A nanobody against a DUF4333 domain-containing protein from Hoyosella

Target sequence: MRREITTGAVLAAGALLVAGCSSSVSTSDLEAEISAGIEEQTGEAPASLECPDSLDAEVGATVSCTFVDSLDTEYRVEARAAEVDGNDVDFEWEVAEIVTYGAADLELDLSRITGFDATEVSCESELQNTADASVRCVVSPDDDEEFAAVATVEADGEVYWSLDDDE

Starting nanobody (VHH) sequence: QVQLVESGGGLVQAGGSLRLSCAASGFTSDINAMAWYRQAPGKEREWVAAIYEVFGSTRYADSVKGRFTISRDNAKNTVYLQMNSLKPEDTAVYYCNVTLYLRLGGSEDYWGQGTQVTVSA

Here is the predicted structure of the unmutated complex.
């Protein structure tokens, strides 16, 4: 029986570990626990699993990881701190749908944050919300001026803008 | 503790001028946009003008273009609204707004308490 990772939530509560001053669950602990959970439920360990950051030891904190199966298909995995008890963090994780932000949607949002018309903004491609993904966009108010912005997927799985001032 | 302190409102005759100020303090991250909104009695709050940190771009509602000028002193985290050629229909409570854009499609907005502008005929 083949388990459907993209349609079924893989609900496993990993119990664990906050080391030292107890500020977070390390990336290695997250990767190990989630990989073990995926193997248990699907019968096959991930070809890779990368978490871009640790999971803060605060109830409700999240981190978005990317796992690749043996068929080279990418999946997003969301981890959430469900309970924090002293040095112990219980986190839950589930496989989530990859979200694609079209270039037009990115351009509209960049227009919102810069005040320029969306017709003066151009993004190079769409962006999938996988770990460390990014796309470069430009703001071109006229033919002689161009300013750069980069949309980047951060550790929480959300997309953030980084804006350059090219003068 | 985030604070927005507005000043400069008052009573003025039609055709006159006022300059509003809003000083922002207590913010731990860079302010992305500062704006003025206004609300006349019995009406919805409406946007008036905005100035953006990136590129220094400014935007204005059609009803105030050419009469109002928004500006910002980044060293003081203060936004100004210079209002010229005031009309009775500009009478409203004017609110300062600060926006922090944290993520795609998301934002945190902070509002001042408002300053009254009254334009008599």
């Amino acid at each position: 029986m083949r388990r459907e990772i993209t349609t079924g939530a893989v609900l496993a509560a990993g119990a664990l570990l906050v080391a030292g001053c107890s500020s977070s669950v390390s990336t290695s602990d997250l990767e190990a626990e989630i990989s073990a959970g995926i193997e248990e439920q699907t019968g096959e360990a991930p070809a890779s699993l990368e978490c871009p950051d640790s999971l803060d030891a605060e109830v409700g904190a999240t981190v978005s990881c990317t796992f690749v199966d043996s068929l080279d298909t990418e999946y997003r995995v969301e981890a959430r701190a469900a309970e924090v008890d002293g040095n112990d963090v219980d986190f839950e994780w589930e496989v989530a749908e990859i979200v694609t932000y079209g270039a037009a949607d990115l351009e509209l949002d960049l227009s919102r944050i810069t005040g320029f018309d969306a017709t003066e903004v151009s993004c190079e491609s769409e962006l999938q919300n996988t770990a460390d993904a990014s796309v470069r966009c430009v703001v071109s108010p006229d033919d002689d001026e161009e300013f750069a912005a980069v949309a980047t997927v951060e550790a929480d799985g959300e997309v953030y803008w980084s804006l350059d001032d090219d003068e | 503790q985030v604070q927005l302190v507005e000043s400069g409102g008052g009573l003025v005759q039609a055709g006159g001028s006022l300059r509003l100020s809003c000083a922002a303090s207590g913010f731990t991250s860079d302010i992305n946009a500062m704006a003025w909104y206004r609300q006349a009695p019995g009406k919805e709050r409406e946007w008036v003008a905005a100035i953006y940190e990136v590129f220094g771009s400014t935007r204005y509602a059609d009803s105030v273009k050419g009469r109002f000028t928004i500006s910002r002193d980044n060293a003081k985290n203060t936004v100004y609204l210079q209002m010229n050629s005031l009309k009775p229909e500009d009478t409203a409570v004017y609110y300062c707004n600060v926006t922090l854009y944290l993520r795609l499609g998301g934002s945190e907005d902070y509002w001042g308490q408002g300053t009254q502008v009254t334009v008599s005929a």

The site comprised a helical stretch of the target from Asp105 to Thr114, the adjoining loop residues Gly115 and Phe116, the more distant loop residue Tyr101, and strands bearing Val139, Phe147 to Ala149 and Glu158 to Leu163. The binder met it through its CDR2 and CDR3 loops. Numbering runs sequentially along each chain and follows no antibody scheme. All structures and effects described here were computed, and real binding may differ. Each trial mutated the reference, the best design up to that point.

In trial 1, predicted binding after Y52N/F55Y/R103H was worse than that of the reference. The binder's Tyr52 had rested on target residues Ile113 to Gly115, its Phe55 on Phe116, Val139 and Phe147, and its Arg103 on Glu158 and Tyr160. The variant could not be placed reliably, but added polarity may have suited the nonpolar CDR2 contacts poorly.

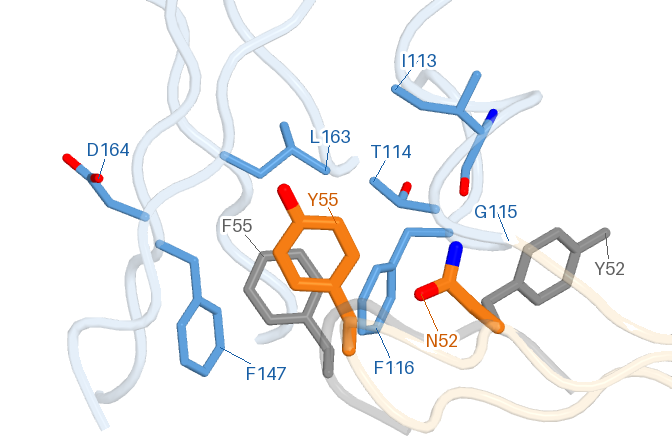
F55Y and Y52N overlaid on the reference pose near target Ile113 and Phe116, with old side chains gray, new ones orange and target residues blue. These views use one predicted model apiece and draw its polar contacts as dashes; a bond that most other predictions lack is treated as absent in the text.

In trial 2, Y101P/G105V produced weaker predicted binding, with an uncertain pose. The binder's Tyr101 had touched target Ile113, and its Gly105 backbone had hydrogen-bonded to Asp109. Proline and valine both restrict the backbone and may have distorted CDR3.

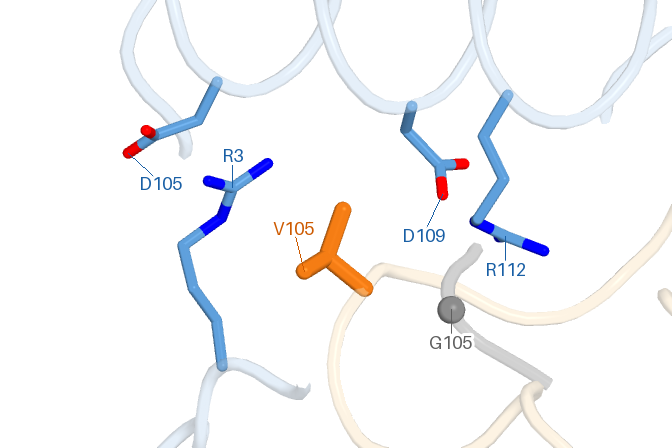
G105V near target Asp105, Asp109 and Arg112.

The F55W/S57L/G105A variant of trial 3 lost predicted affinity. It enlarged the binder's Phe55, its Ser57, which had grazed target Phe116, and its Gly105 beside target Asp109. Crowding was plausible, though no dependable pose showed it.

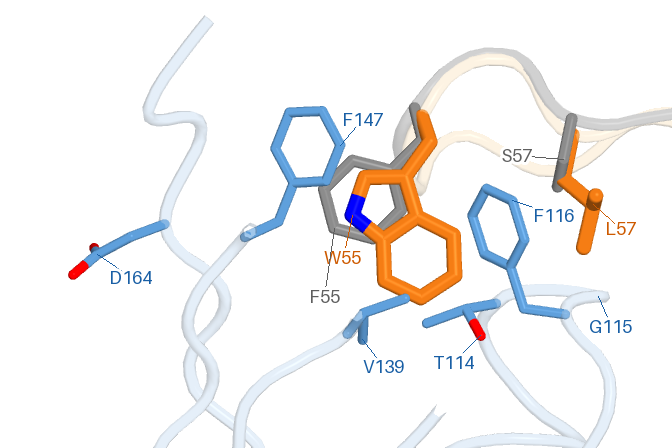
F55W and S57L overlaid on the reference pose near target Phe116, Val139 and Phe147.

In trial 4, R59L/Y101V/L102F reduced predicted binding. Leucine could not replace the hydrogen bond from the binder's Arg59 to the target's Gly115 backbone, and valine offered target Ile113 less surface than tyrosine. The binder's Leu102 had only brushed target Tyr160. The new contacts remained unresolved.

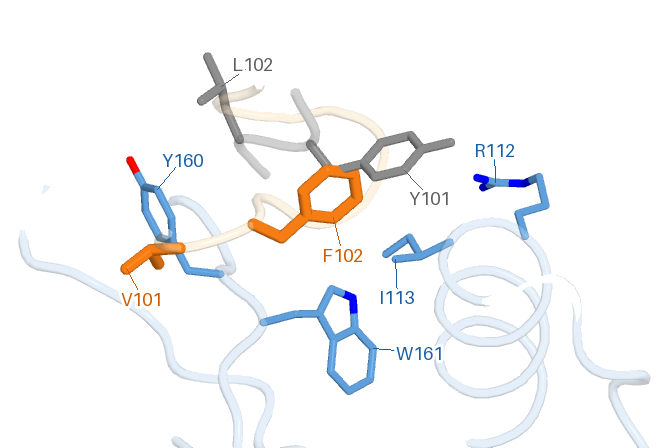
L102F and Y101V near target Ile113, Tyr160 and Trp161.

After N32Y/Y101E/L102F in trial 5, the binder was expected to hold the target about as tightly as the reference did, which was retained. The binder's Asn32, in CDR1, had made no lasting contact. Placing a charge where its Tyr101 had met target Ile113 might have been costly, and the doubtful pose left the tie unexplained.

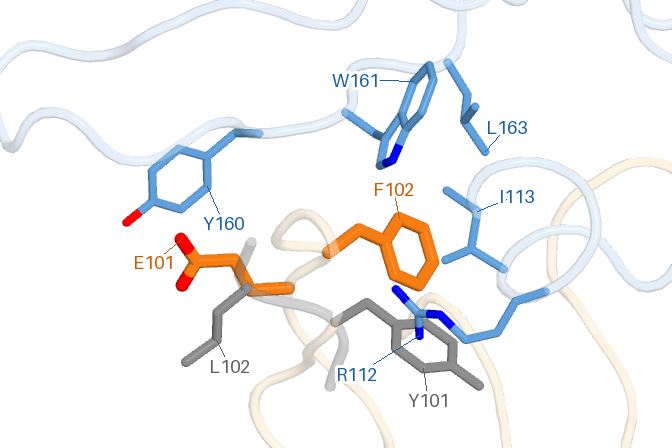
L102F and Y101E near target Arg112, Ile113 and Tyr160.

For the binder carrying F55N/S57Y in trial 6, predicted association was on par with the reference, which again stayed. One ring was removed and another added near target Phe116. The tyrosine may have compensated, but the binder's placement was too uncertain to tell.

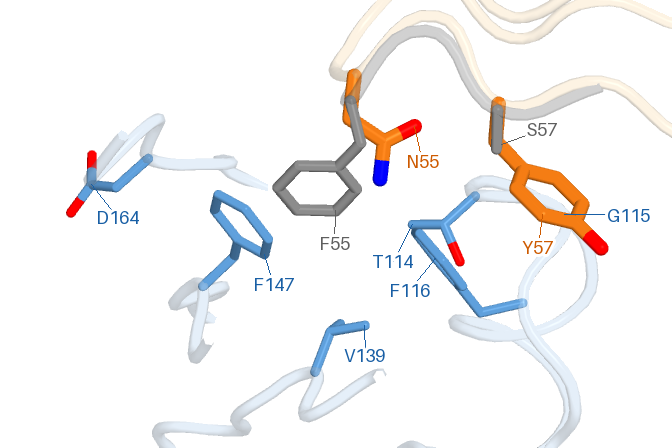
F55N and S57Y overlaid on the reference pose near target Phe116 and Phe147.

In trial 7, computed binding after R103G/L104R was worse than that of the reference. The binder's Leu104 had nestled among the target's Tyr101, Asp109, Val159 and Trp161, pairing backbones with Val159. No clear pose emerged, but a charge in this largely nonpolar niche, or loss of the binder's Arg103 side chain, could have been responsible.

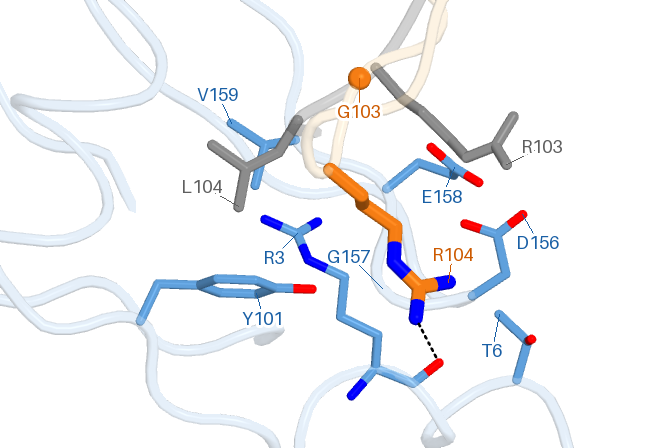
L104R and R103G near target Tyr101, Glu158 and Val159.

In trial 8, N32R/Y52V/R103W produced weaker modelled binding and no settled pose. Valine removed the ring lying on target Ile113 to Gly115, and tryptophan removed a positive charge beside target Glu158. Neither change could be separated from the new CDR1 arginine.

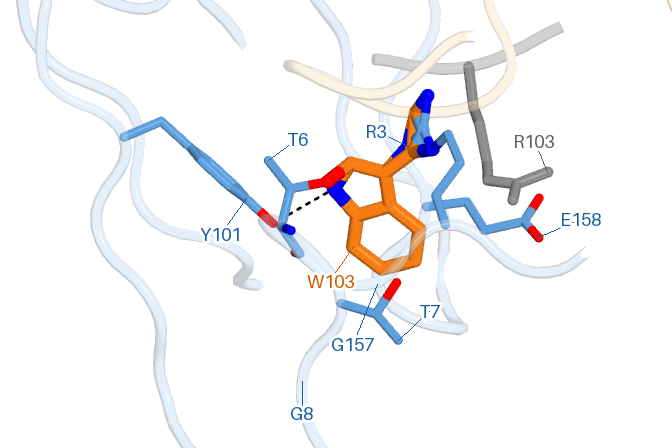
R103W near target Tyr101, Gly157 and Glu158.

The Y52E/Y101F/L104I variant of trial 9 lost predicted affinity. Two CDR3 changes were conservative, whereas glutamate replaced a ring that had covered target Ile113. That made Y52E a natural suspect, although the variant's contacts could not be established.

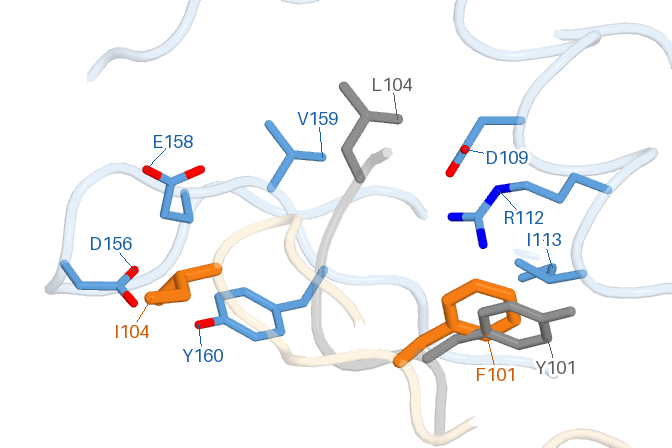
L104I and Y101F overlaid on the reference pose near target Asp109, Ile113 and Val159.

In trial 10, R59K/L104K reduced computed binding, leaving the pose in doubt. The shorter lysine may have missed the target's Gly115 backbone, and binder position 104 again brought a charge toward target Val159 and Trp161.

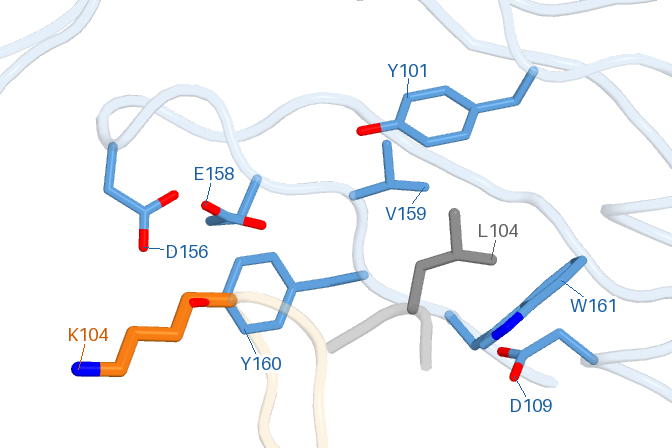
L104K overlaid on the reference pose near target Asp109, Val159 and Trp161.

After L102M/R103L/G106N in trial 11, the binder was predicted to hold on more loosely than the reference. Its Leu102 and Gly106 had only skimmed target Tyr160 and Arg112, respectively. Losing the arginine near target Glu158, or the glycine's flexibility, may have mattered, but no trustworthy pose was obtained.

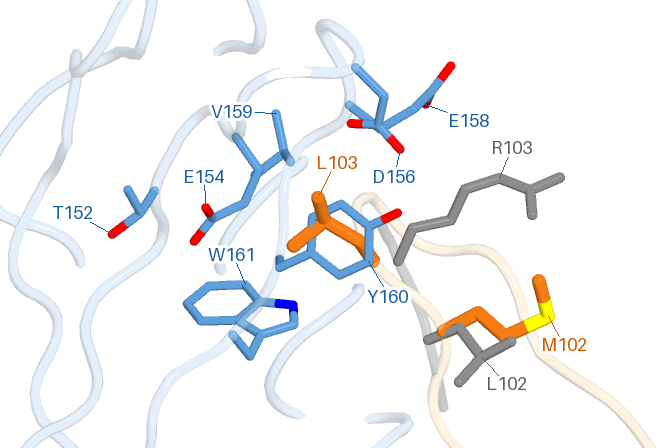
R103L and L102M overlaid on the reference pose near target Glu158 and Tyr160.

For the binder carrying Y52F in trial 12, predicted association was favored over the reference. Phenylalanine lay against target Ile113, Thr114 and Gly115 just as tyrosine had. The ring therefore seemed to be the useful part, and removing the hydroxyl perhaps spared the cost of burying a polar group. This variant became the reference.

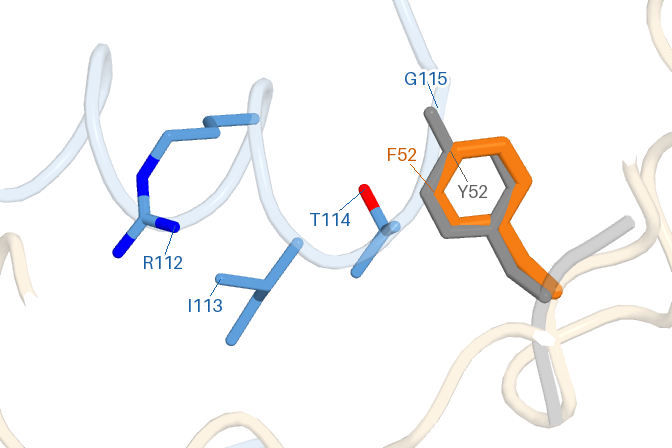
Y52F against target Ile113, Thr114 and Gly115.

In trial 13, predicted binding after N32D/S57N was worse than that of the new reference. The binder's Asn57 hydrogen-bonded to the target's Thr114 backbone and touched Phe116, as Ser57 did in that reference, while its Asp32 found no stable partner. The binder's neighboring Ile31 lost contact with target Ile113 and Trp161, which may have contributed.

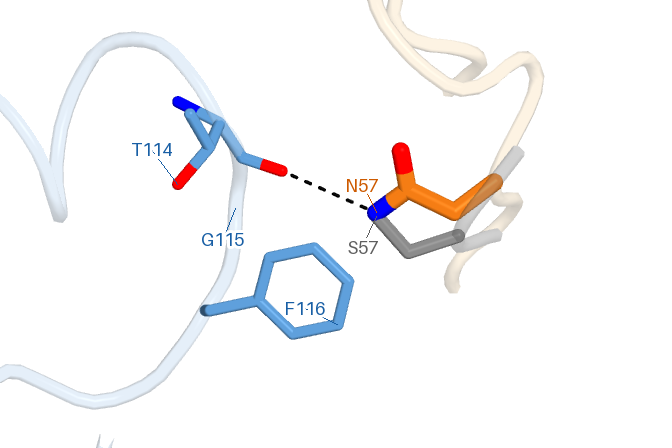
S57N beside target Thr114, Gly115 and Phe116.

In trial 14, N32D alone produced much weaker predicted binding and an unreliable pose. The binder's Asn32 had no persistent target contact, so lost contacts at this position could not explain it. Comparison with trial 13 suggested that S57N had softened the penalty.

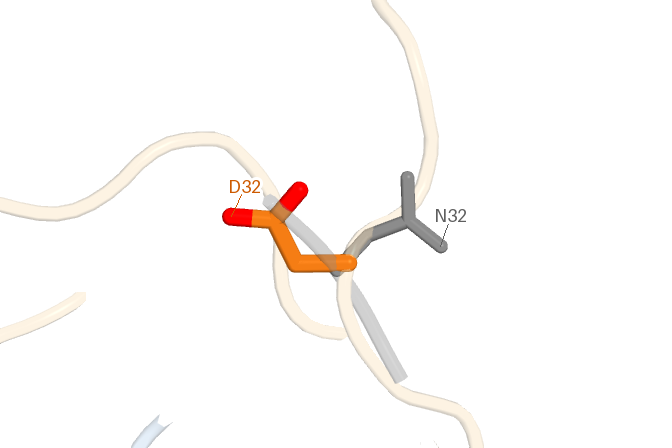
N32D, with no target residue close enough to be drawn.

The I31L/G105S/S107D variant of trial 15 lost predicted affinity. The binder's Leu31 kept target Trp161 but exchanged Ile113 for Leu163. Its Ser105 hydrogen-bonded to target Glu158, replacing the glycine's backbone bond to Asp109. Its Asp107 formed a salt bridge with target Arg112, which serine had scarcely reached, but its Gly106 lost a backbone hydrogen bond to that arginine. The losses along the helix apparently outweighed the gains.

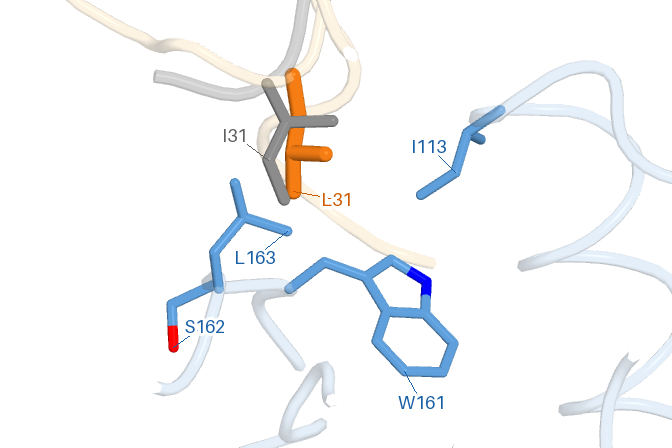
I31L near target Ile113, Trp161 and Leu163.

In trial 16, N32D/V54L/S57N boosted predicted binding and became the reference. It differed from trial 13 only by V54L, so leucine made the difference in this background. The binder's Val54 had touched target Thr114 and Leu163, and the longer Leu54 also reached Trp161 and Ser162, probably filling the space between helix and strand better. Its Asn57 kept the serine's contacts, and its Asp32 remained unpaired. As the pose shifted, the binder's Phe55 gained target Ala148 and Ala149, and its Tyr101 hydrogen-bonded to the Arg112 backbone. The binder's Ile31 left target Ile113 and Trp161, and its Leu104 left Leu106.

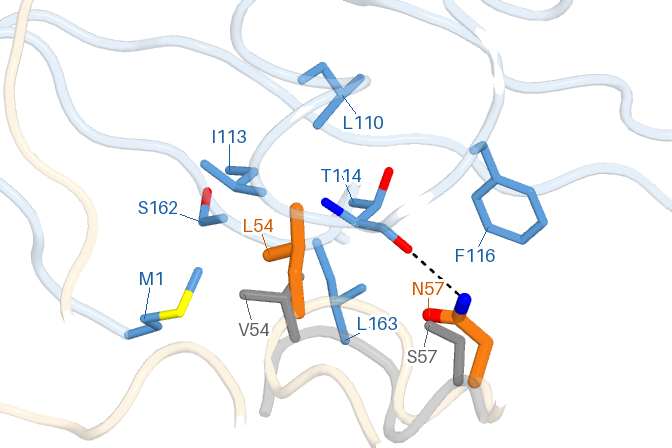
V54L and S57N near target Thr114, Phe116 and Leu163, with the old binder overlaid on the new pose.

After A33S/S107D in trial 17, the binder was predicted to hold the target more tightly than the reference did, and both mutations were kept. Binder position 33 made no consistent contact before or after. The binder's Asp107 lay against target Arg112 in a salt bridge, and its Asp32 now also paired with Arg112 and touched Ile113. The binder's Tyr101 left Arg112 to hydrogen-bond with Asp109, and its Leu102 lost a backbone bond to Arg112. Charge pairing was a plausible cause, though the two mutations were not tested separately.

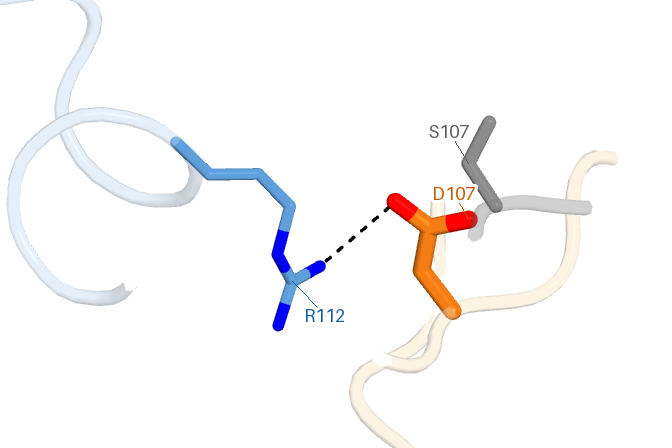
S107D beside target Arg112.

The best design overall thus carried N32D/A33S/Y52F/V54L/S57N/S107D. It was predicted to bind far better than the starting nanobody, with moderate confidence in the modelled interface.

Final sequence: QVQLVESGGGLVQAGGSLRLSCAASGFTSDIDSMAWYRQAPGKEREWVAAIFELFGNTRYADSVKGRFTISRDNAKNTVYLQMNSLKPEDTAVYYCNVTLYLRLGGDEDYWGQGTQVTVSA

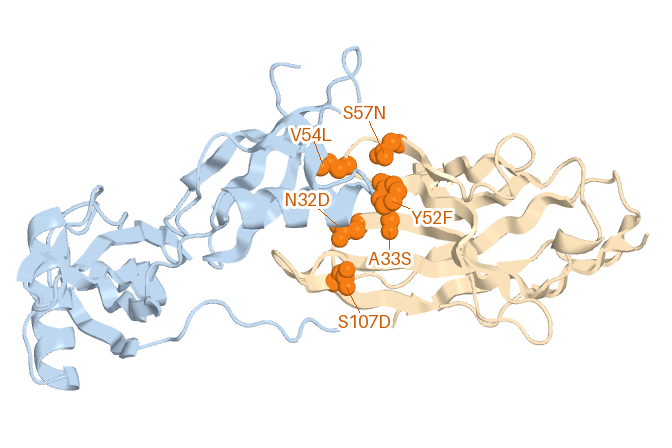
The final complex, with the target pale blue, the binder pale orange and side chains differing from the start as orange spheres.

For this target, the predictions favored a nonpolar core in CDR2: phenylalanine at binder position 52 over target Ile113 to Gly115, and leucine at 54 reaching Trp161 and Leu163. The binder's Phe55 covered target Phe116, Val139 and Phe147, although one variant tied without it. Alongside, the binder's Asn57 and Arg59 supplied hydrogen bonds to the target backbone at Thr114 and Gly115. In CDR3, the preferred design kept Tyr101 against target Ile113 and Val159 to Trp161, Leu104 against Val159, and Gly105 bonded to Asp109.

Aspartates at binder positions 32 and 107 suited target Arg112, but only in context, since each also appeared in a variant predicted to bind more weakly. The predictions argued against N32D on its own and, less firmly because the mutations came in groups, against losing the ring at binder position 52, placing a positive charge at 104, or replacing the binder's Arg59, Arg103 or Gly105.